Side chains at the interface of a helical minibinder

The target is a response regulator transcription factor from Jatrophihabitans sp.

Target sequence: MTNEPMPEKRLPVALIAEDDRDIRELVKAKLSAAGYQVIAYSNGPEALAATHQHRPDVALLDVMMPGISGIEILTRLQKDPGTRTIPVILLTAKSQEFDINSGFAVGAADYIVKPFSPRDLVSRVNAVLGWTPA

Starting binder: SAEHIRYEIDLLQRIIALFKRQLARVKRAYANSGGASERYRRELRDEIEHIERELRKYEEELRELQEELARL

In silico complex, binder last:
Amino acid sequence: MTNEPMPEKRLPVALIAEDDRDIRELVKAKLSAAGYQVIAYSNGPEALAATHQHRPDVALLDVMMPGISGIEILTRLQKDPGTRTIPVILLTAKSQEFDINSGFAVGAADYIVKPFSPRDLVSRVNAVLGWTPA
Amino acid sequence: SAEHIRYEIDLLQRIIALFKRQLARVKRAYANSGGASERYRRELRDEIEHIERELRKYEEELRELQEELARL
């Protein structure tokens, strides 16, 4: 019997945590168009809870959010065996770039400086997951 | 669809306005930074250059969407 397994065909899940409504809507629109199922939150506590609950394939976390920061969320996710393999991309202001280099030392998959072009965002997320759209 | 293109145009216009306001704030901080350290002034200049570069990309995408809408 020569049945080869078919590639699993599920949309990857991207979580975005971003306080600014317009930036959040842009990310959702562009990642959805690129084939992601997007779940979006406006603050750190909801994003952390949602990451544990939904186990997304990638999390995009703004560093400066109400409640807990994206860096603190990254740290907590890395300590939990259930979430430590979830790649995290930090969204940061240029003025925070030095502190974010310390964030790479603790295991962020990438960081993206705001403002970022929508095409560059999608490309960076695809690269983190090894996802290549047709 | 034309409706989706109009939505994206509106969204990009709001984001461009947001970043133009951010750029103006950073340019003012730079203009007022005469007594600050060289590193701080360089960081402000780098941020200005970054915002200007990304705004050009947003404005190019906006023009492309407007051209696509005009073809419908």
């Amino acid at each position: 019997m020569t049945n080869e397994p078919m590639p699993e065909k599920r949309l990857p899940v991207a979580l975005i945590a971003e306080d600014d409504r317009d930036i959040r809507e842009l990310v959702k629109a562009k990642l959805s168009a690129a084939g992601y199922q997007v779940i979006a939150y406006s603050n750190g506590p909801e994003a952390l809870a949602a990451t544990h609950q939904h186990r997304p394939d990638v999390a995009l976390l703004d560093v400066m959010m109400p409640g807990i920061s994206g860096i603190e969320i990254l740290t907590r996710l890395q300590k939990d065996p259930g979430t430590r393999t979830i790649p995290v991309i930090l969204l940061t202001a240029k003025s925070q770039e030095f502190d974010i280099n310390s964030g790479f030392a603790v295991g962020a998959a990438d960081y993206i400086v705001k403002p970022f072009s929508p095409r560059d965002l999608v490309s960076r997320v695809n690269a983190v997951l090894g996802w290549t759209p047709a | 669809s034309a409706e989706h293109i109009r939505y994206e145009i509106d969204l990009l216009q709001r984001i461009i306005a947001l970043f133009k306001r951010q750029l103006a704030r950073v340019k003012r901080a730079y203009a007022n930074s005469g007594g600050a350290s060289e590193r701080y002034r360089r960081e402000l200049r780098d941020e200005i250059e970054h915002i200007e570069r990304e705004l050009r990309k947003y404005e190019e995408e906006l023009r492309e969407l407007q051209e696509e809408l005009a073809r419908l």

Every structure here is predicted, and every verdict on binding is computed from those models rather than measured.

The first step is E54L. In the binder's second helix, E54 lies against target P115 and F116 and hydrogen-bonds to the S117 backbone, close to the like-charged D120. Does the E54L variant hold on to the target more tightly?

Prediction: Seemingly not; its grip loosens. The variant cannot be placed reliably on the target. Perhaps the backbone hydrogen bond is worth more than relief from charge repulsion. The starting binder remains the parent sequence, the best design so far and the base for the next step.

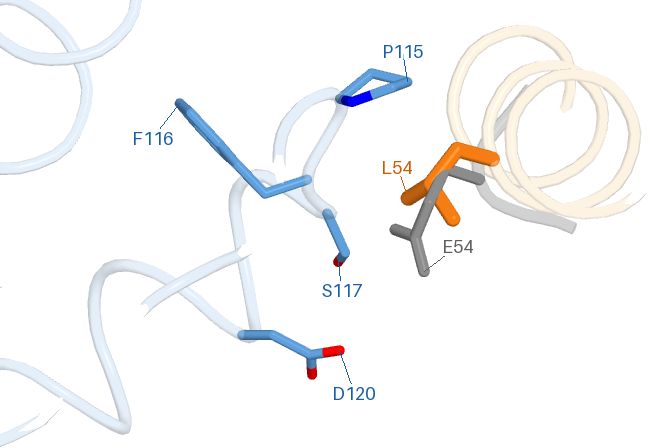
E54L beside target P115, F116, S117 and D120, with the old side chain gray, the new one orange and target residues blue. Throughout, dashed lines are the polar contacts of just the one model drawn; the text goes by what most predictions agree on, which may be fewer bonds.

Binder L12, in the first helix, only grazes target L26. Imagine a version that differs from the parent sequence only by L12Y. How would its affinity compare?

Prediction: Much higher affinity. Y12 rests against target L26, K30 and P118, suggesting that the ring fills space leucine leaves open. Elsewhere, binder E61 trades its salt bridge with target K30 for contact with R119. L12Y is carried forward.

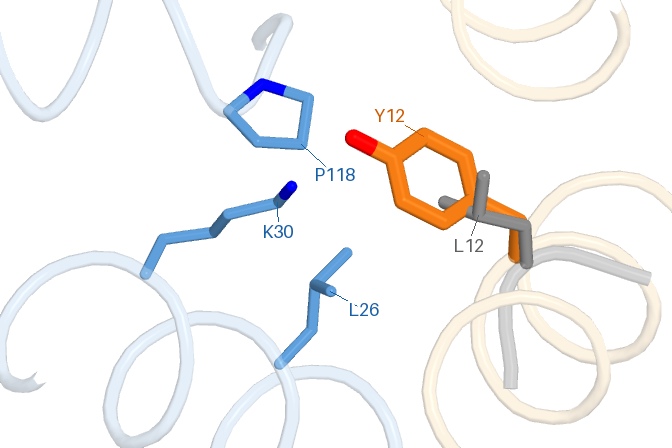
L12Y with target L26, K30 and P118.

In the second helix, binder R39 touches target F98, and binder E47 touches target K94. Would R39N+E47Q be expected to raise or lower binding?

Prediction: Lower it, most likely. Q47 still meets target K94, but N39 has no lasting contact. Shorter reach at 39 or the loss of negative charge near the lysine could be responsible.

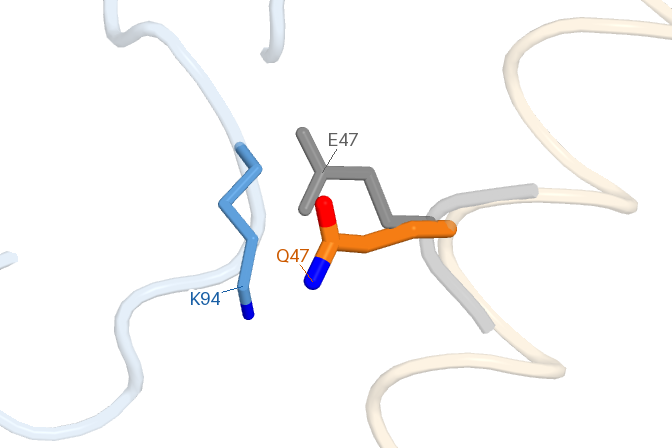
E47Q with target K94.

Next is I15Y, at a first-helix isoleucine nestled against target D22, I23 and L26. How would you characterise its impact on the bound state?

Prediction: The bound state is greatly destabilised. Y15 keeps target I23 and L26 but loses D22, while binder L11 and Y12 lose target D22 and K30, respectively. The ring is probably too bulky and disturbs its neighbours.

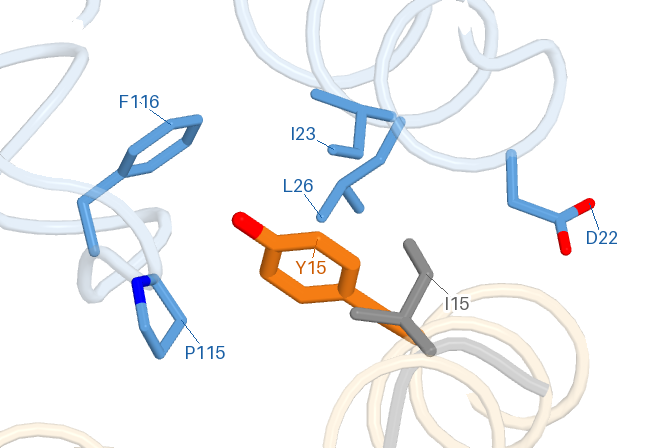
I15Y among target D22, I23, L26, P115 and F116.

Binder E64, late in the second helix, forms a salt bridge with target R119. Does E64Y reduce the binder's affinity?

Prediction: Yes, affinity seems to decrease. Y64 finds no steady partner, and binder Y12 slips away from target P118. A neutral ring appears to be a poor substitute for an acid opposite this arginine.

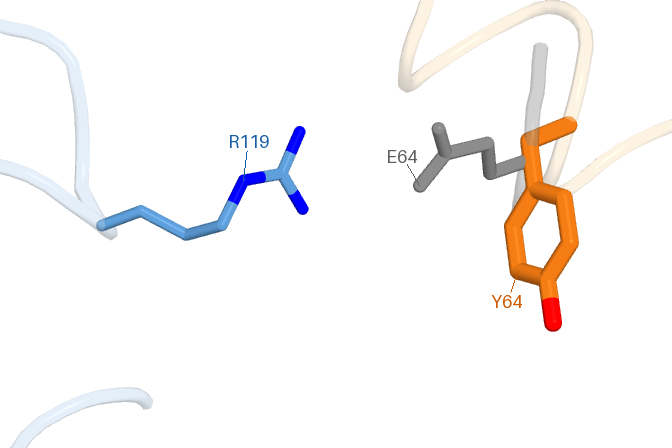
E64Y with target R119.

Return to binder E54, which contacts target P115 and F116 and bonds to the S117 backbone. Does the E54F variant hold on more tightly?

Prediction: Seemingly not; its grip loosens. F54 lies along all three residues but cannot make the hydrogen bond, and binder K57 and Y58 lose touch with target S117. Nonpolar contact apparently does not repay the missing polar one.

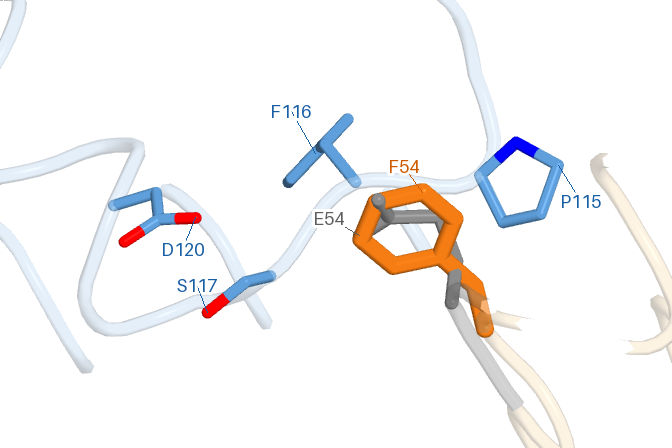
E54F with target P115, F116, S117 and D120.

Binder Y12 spans target L26, K30 and P118. Suppose the only mutation is Y12E. How would affinity compare with that of the parent sequence?

Prediction: Much lower affinity. E12 makes no persistent contact, even with target K30, and binder E61 and E64 both let go of target R119. A charged carboxylate probably suits this largely nonpolar patch poorly.

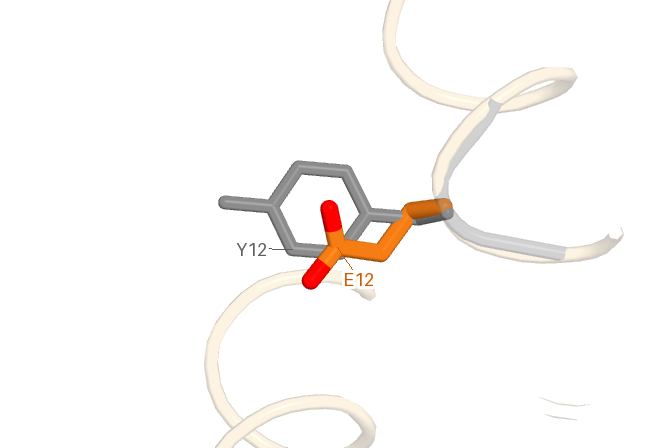
Y12E, with the old binder laid onto the new pose and no target residue close enough to draw.

Y12L+I51M replaces that same tyrosine, which meets target L26, K30 and P118, along with a second-helix isoleucine that touches target P115. Should the pair raise or lower binding?

Prediction: Lower it, most likely, and by a lot. No dependable bound arrangement emerges. Since leucine at 12 fares much worse than tyrosine in the earlier comparison, the reversal could explain this result, leaving the effect of M51 unknown.

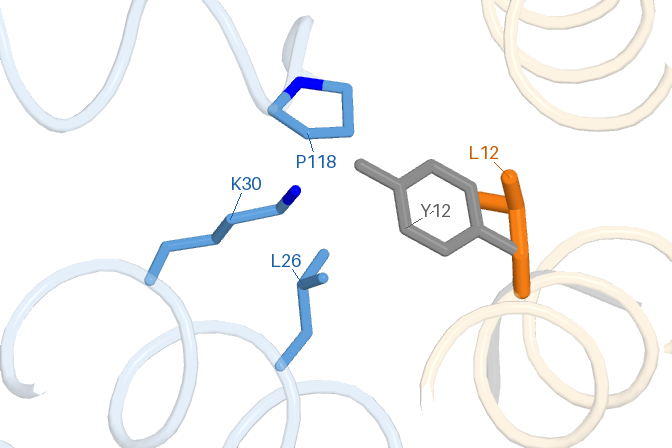
Y12L with target L26, K30 and P118.

Now consider Y12Q+E54Y, which changes the binder's ring beside target L26, K30 and P118 and its acid bonded to the target S117 backbone. What happens to the bound state?

Prediction: It is strongly destabilised. Q12 has no stable contact, and Y54 touches target P115 and F116 without the backbone bond. Both losses echo the single mutations at these positions, though their shares cannot be separated.

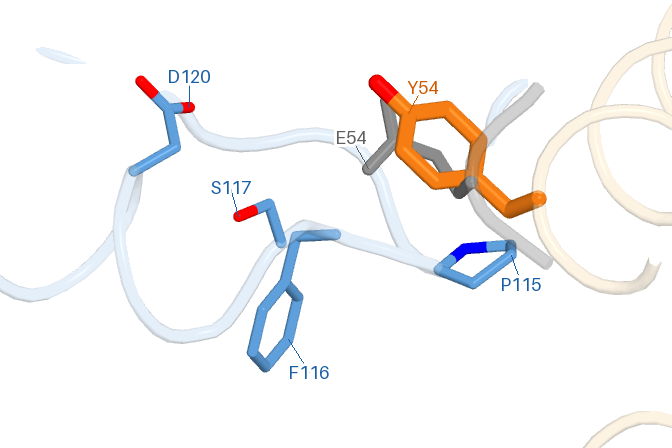
E54Y with target P115, F116, S117 and D120.

Early in the first helix, binder Y7 hydrogen-bonds to target E25, and binder E8 forms a salt bridge with target K30. Does Y7R+E8V reduce affinity?

Prediction: No, affinity seems steady. R7 forms a salt bridge with target E25, while V8 gives up K30 and merely brushes target L26. Gain and loss may cancel, or neither may matter much. The parent sequence stays.

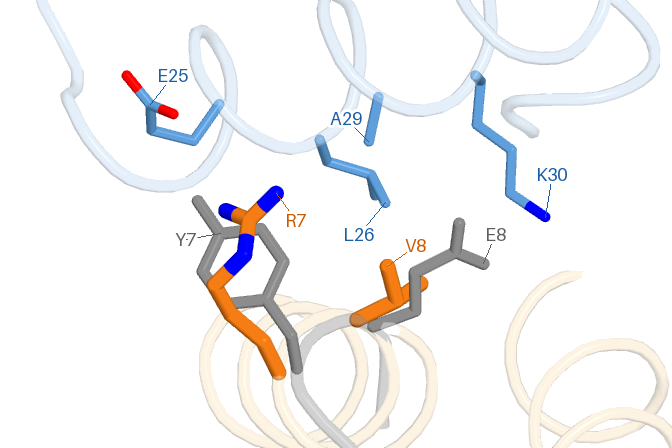
Y7R+E8V with target E25, L26, A29 and K30.

Binder I51 leans on P115 in a target loop. Does the I51F variant hold the target more tightly?

Prediction: Seemingly not; its grip stays similar. F51 meets the same proline and nothing new, so the extra bulk seems tolerated but unused. Isoleucine is retained.

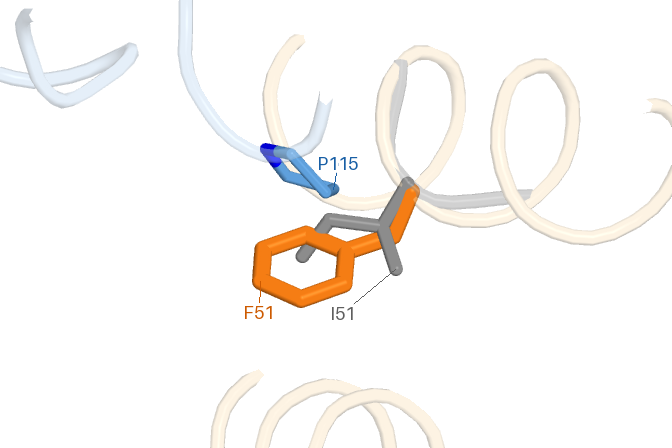
I51F with target P115.

Binder R14 makes a salt bridge with target D22 near the like-charged R21, and binder E64 pairs with target R119. Imagine a version differing only by R14K+E64D. How would its affinity compare?

Prediction: Comparable affinity, roughly unchanged. K14 still touches target D22 without the salt bridge, and D64 keeps the bridge to target R119. This suggests that the bridge at 14 is dispensable and that either acid can serve at 64. Neither mutation is kept.

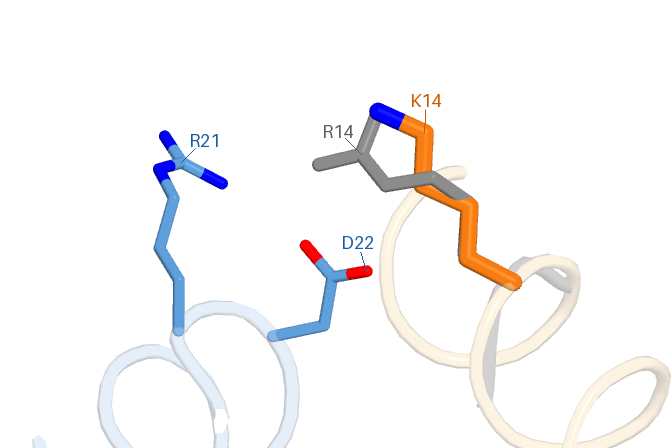
R14K with target R21 and D22.

I15V trims a carbon from the binder side chain facing target D22, I23 and L26. Relative to the parent sequence, would it raise or lower binding?

Prediction: Raise it, most likely. V15 keeps the same partners, and binder E61 gains a hydrogen bond to target S117, although some contacts go, including binder R14's bridge to target D22. Taken with I15Y, this suggests a tight site where a smaller residue lets the helices settle. I15V joins the parent sequence.

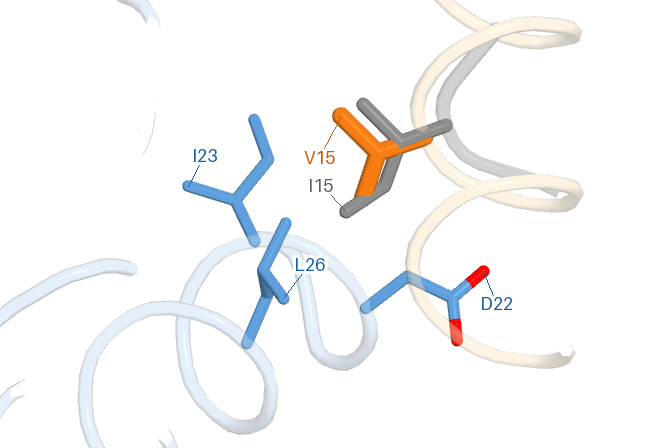
I15V with target D22, I23 and L26.

I51V applies the same trim to the binder isoleucine resting on target P115. How would you characterise its impact on the bound state?

Prediction: The bound state is essentially unaltered. V51 still reaches the proline. With valine, isoleucine and phenylalanine faring alike, size seems to matter little here, and I51 stays.

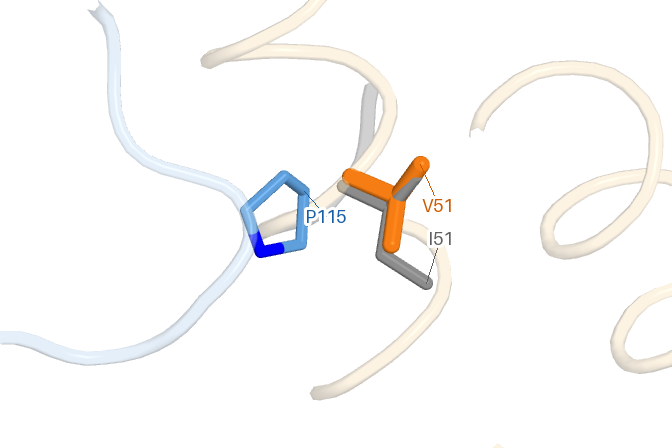
I51V with target P115.

Binder H50, in the second helix, lies against target V113 and P115 and hydrogen-bonds to their backbone. Does H50V reduce affinity?

Prediction: Yes, affinity seems to decrease. V50 has no sustained contact with the target. Valine is shorter and lacks the ring nitrogens, so it probably can neither reach this stretch of backbone nor bond to it.

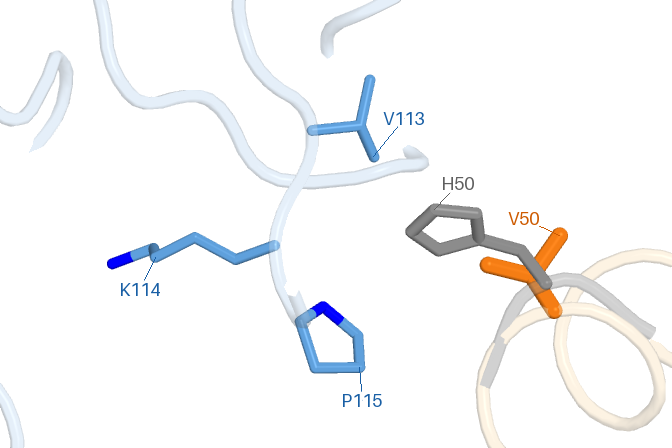
H50V with target V113, K114 and P115.

Further along that helix, binder Y58 covers target F116, S117 and P118 and bonds to the F116 backbone. Binder E61 hydrogen-bonds to target S117 and touches R119. Does the Y58F+E61R variant hold on more tightly?

Prediction: Seemingly not; its grip loosens sharply. F58 keeps the ring contacts and adds target L26 but loses the hydrogen bond, while R61 finds no regular partner. The missing hydroxyl, a positive charge near target R119, or both may be to blame.

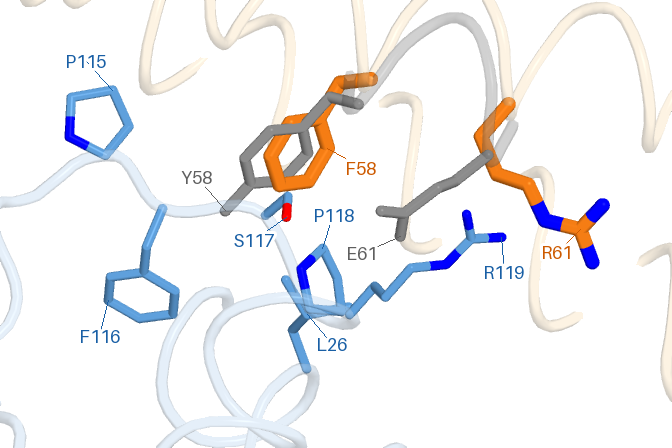
Y58F+E61R with target L26, P115, F116, S117, P118 and R119.

In the first helix, binder E8 pairs with target K30, while binder Q22 has no consistent contact. Picture the parent sequence with E8V+Q22K. How would its affinity compare?

Prediction: Higher affinity. V8 skims target L26 and A29, and K22 just reaches target A93. Binder Y12 gains a hydrogen bond to target K30, and binder F19 now meets target K114. Removing E8 may free K30 for the tyrosine, but E8V brings no gain alongside Y7R, so neither mutation earns the credit alone. Both are carried forward.

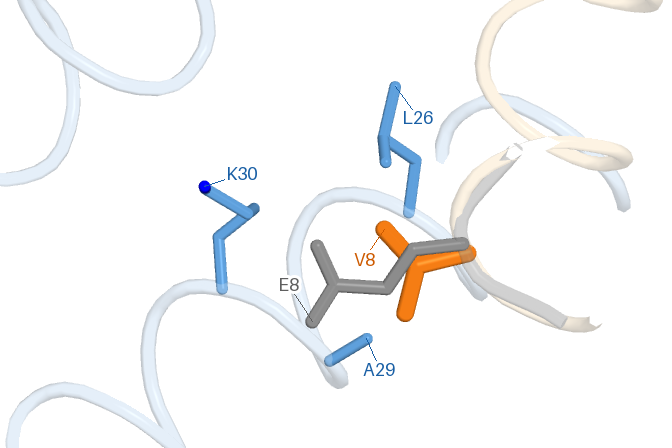
E8V with target L26, A29 and K30.

Binder Q66, near the end of the second helix, has no lasting contact with the target. Would Q66E be expected to raise or lower binding?

Prediction: Neither; it would likely leave binding unchanged. E66 also lacks a target partner, so the added charge presumably has little to act on. The mutation is not kept.

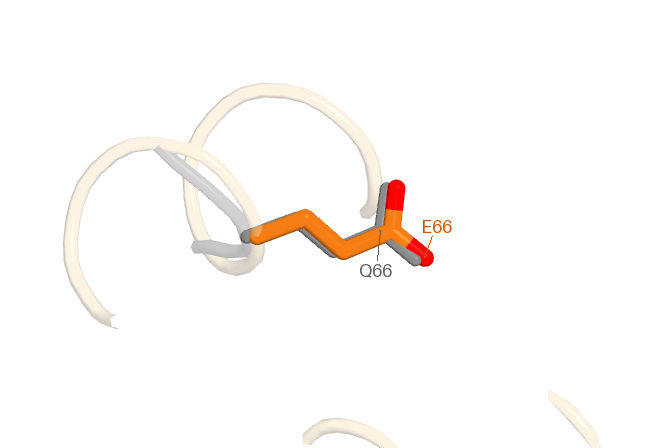
Q66E, with no target residue close enough to draw.

The best design in the series is the starting binder with E8V+L12Y+I15V+Q22K. It is predicted to bind far better than the start, through a confidently modelled interface.

Final binder: SAEHIRYVIDLYQRVIALFKRKLARVKRAYANSGGASERYRRELRDEIEHIERELRKYEEELRELQEELARL

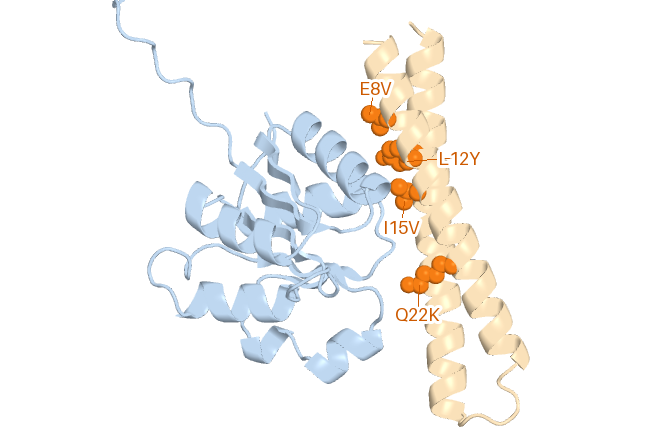
The whole final complex, with the target pale blue, the binder pale orange and side chains that differ from the start as orange spheres.

What, then, does this target want? On the binder's first helix, the predictions favor tyrosine at 12, reaching target L26, K30 and P118, and a small nonpolar valine at 15 against target D22, I23 and L26. Binder L11 and F19 extend this surface, though neither is varied. V8 and K22 are favored as a pair.

On the second helix, the predictions favor side chains that hydrogen-bond to the target's backbone: binder H50 to target V113 and P115, binder E54 to target S117, and binder Y58 to target F116. They also favor acids at 61 and 64 facing target R119, although the evidence for 58 and 61 comes only from their joint mutation. Binder position 51 accepts nonpolar residues of several sizes.

The models argue against leucine or a flexible polar residue at binder position 12, a bulky ring at 15, hydrophobic replacements at 50 and 54, removal of the acid at 64, and the pairs R39N+E47Q and Y58F+E61R.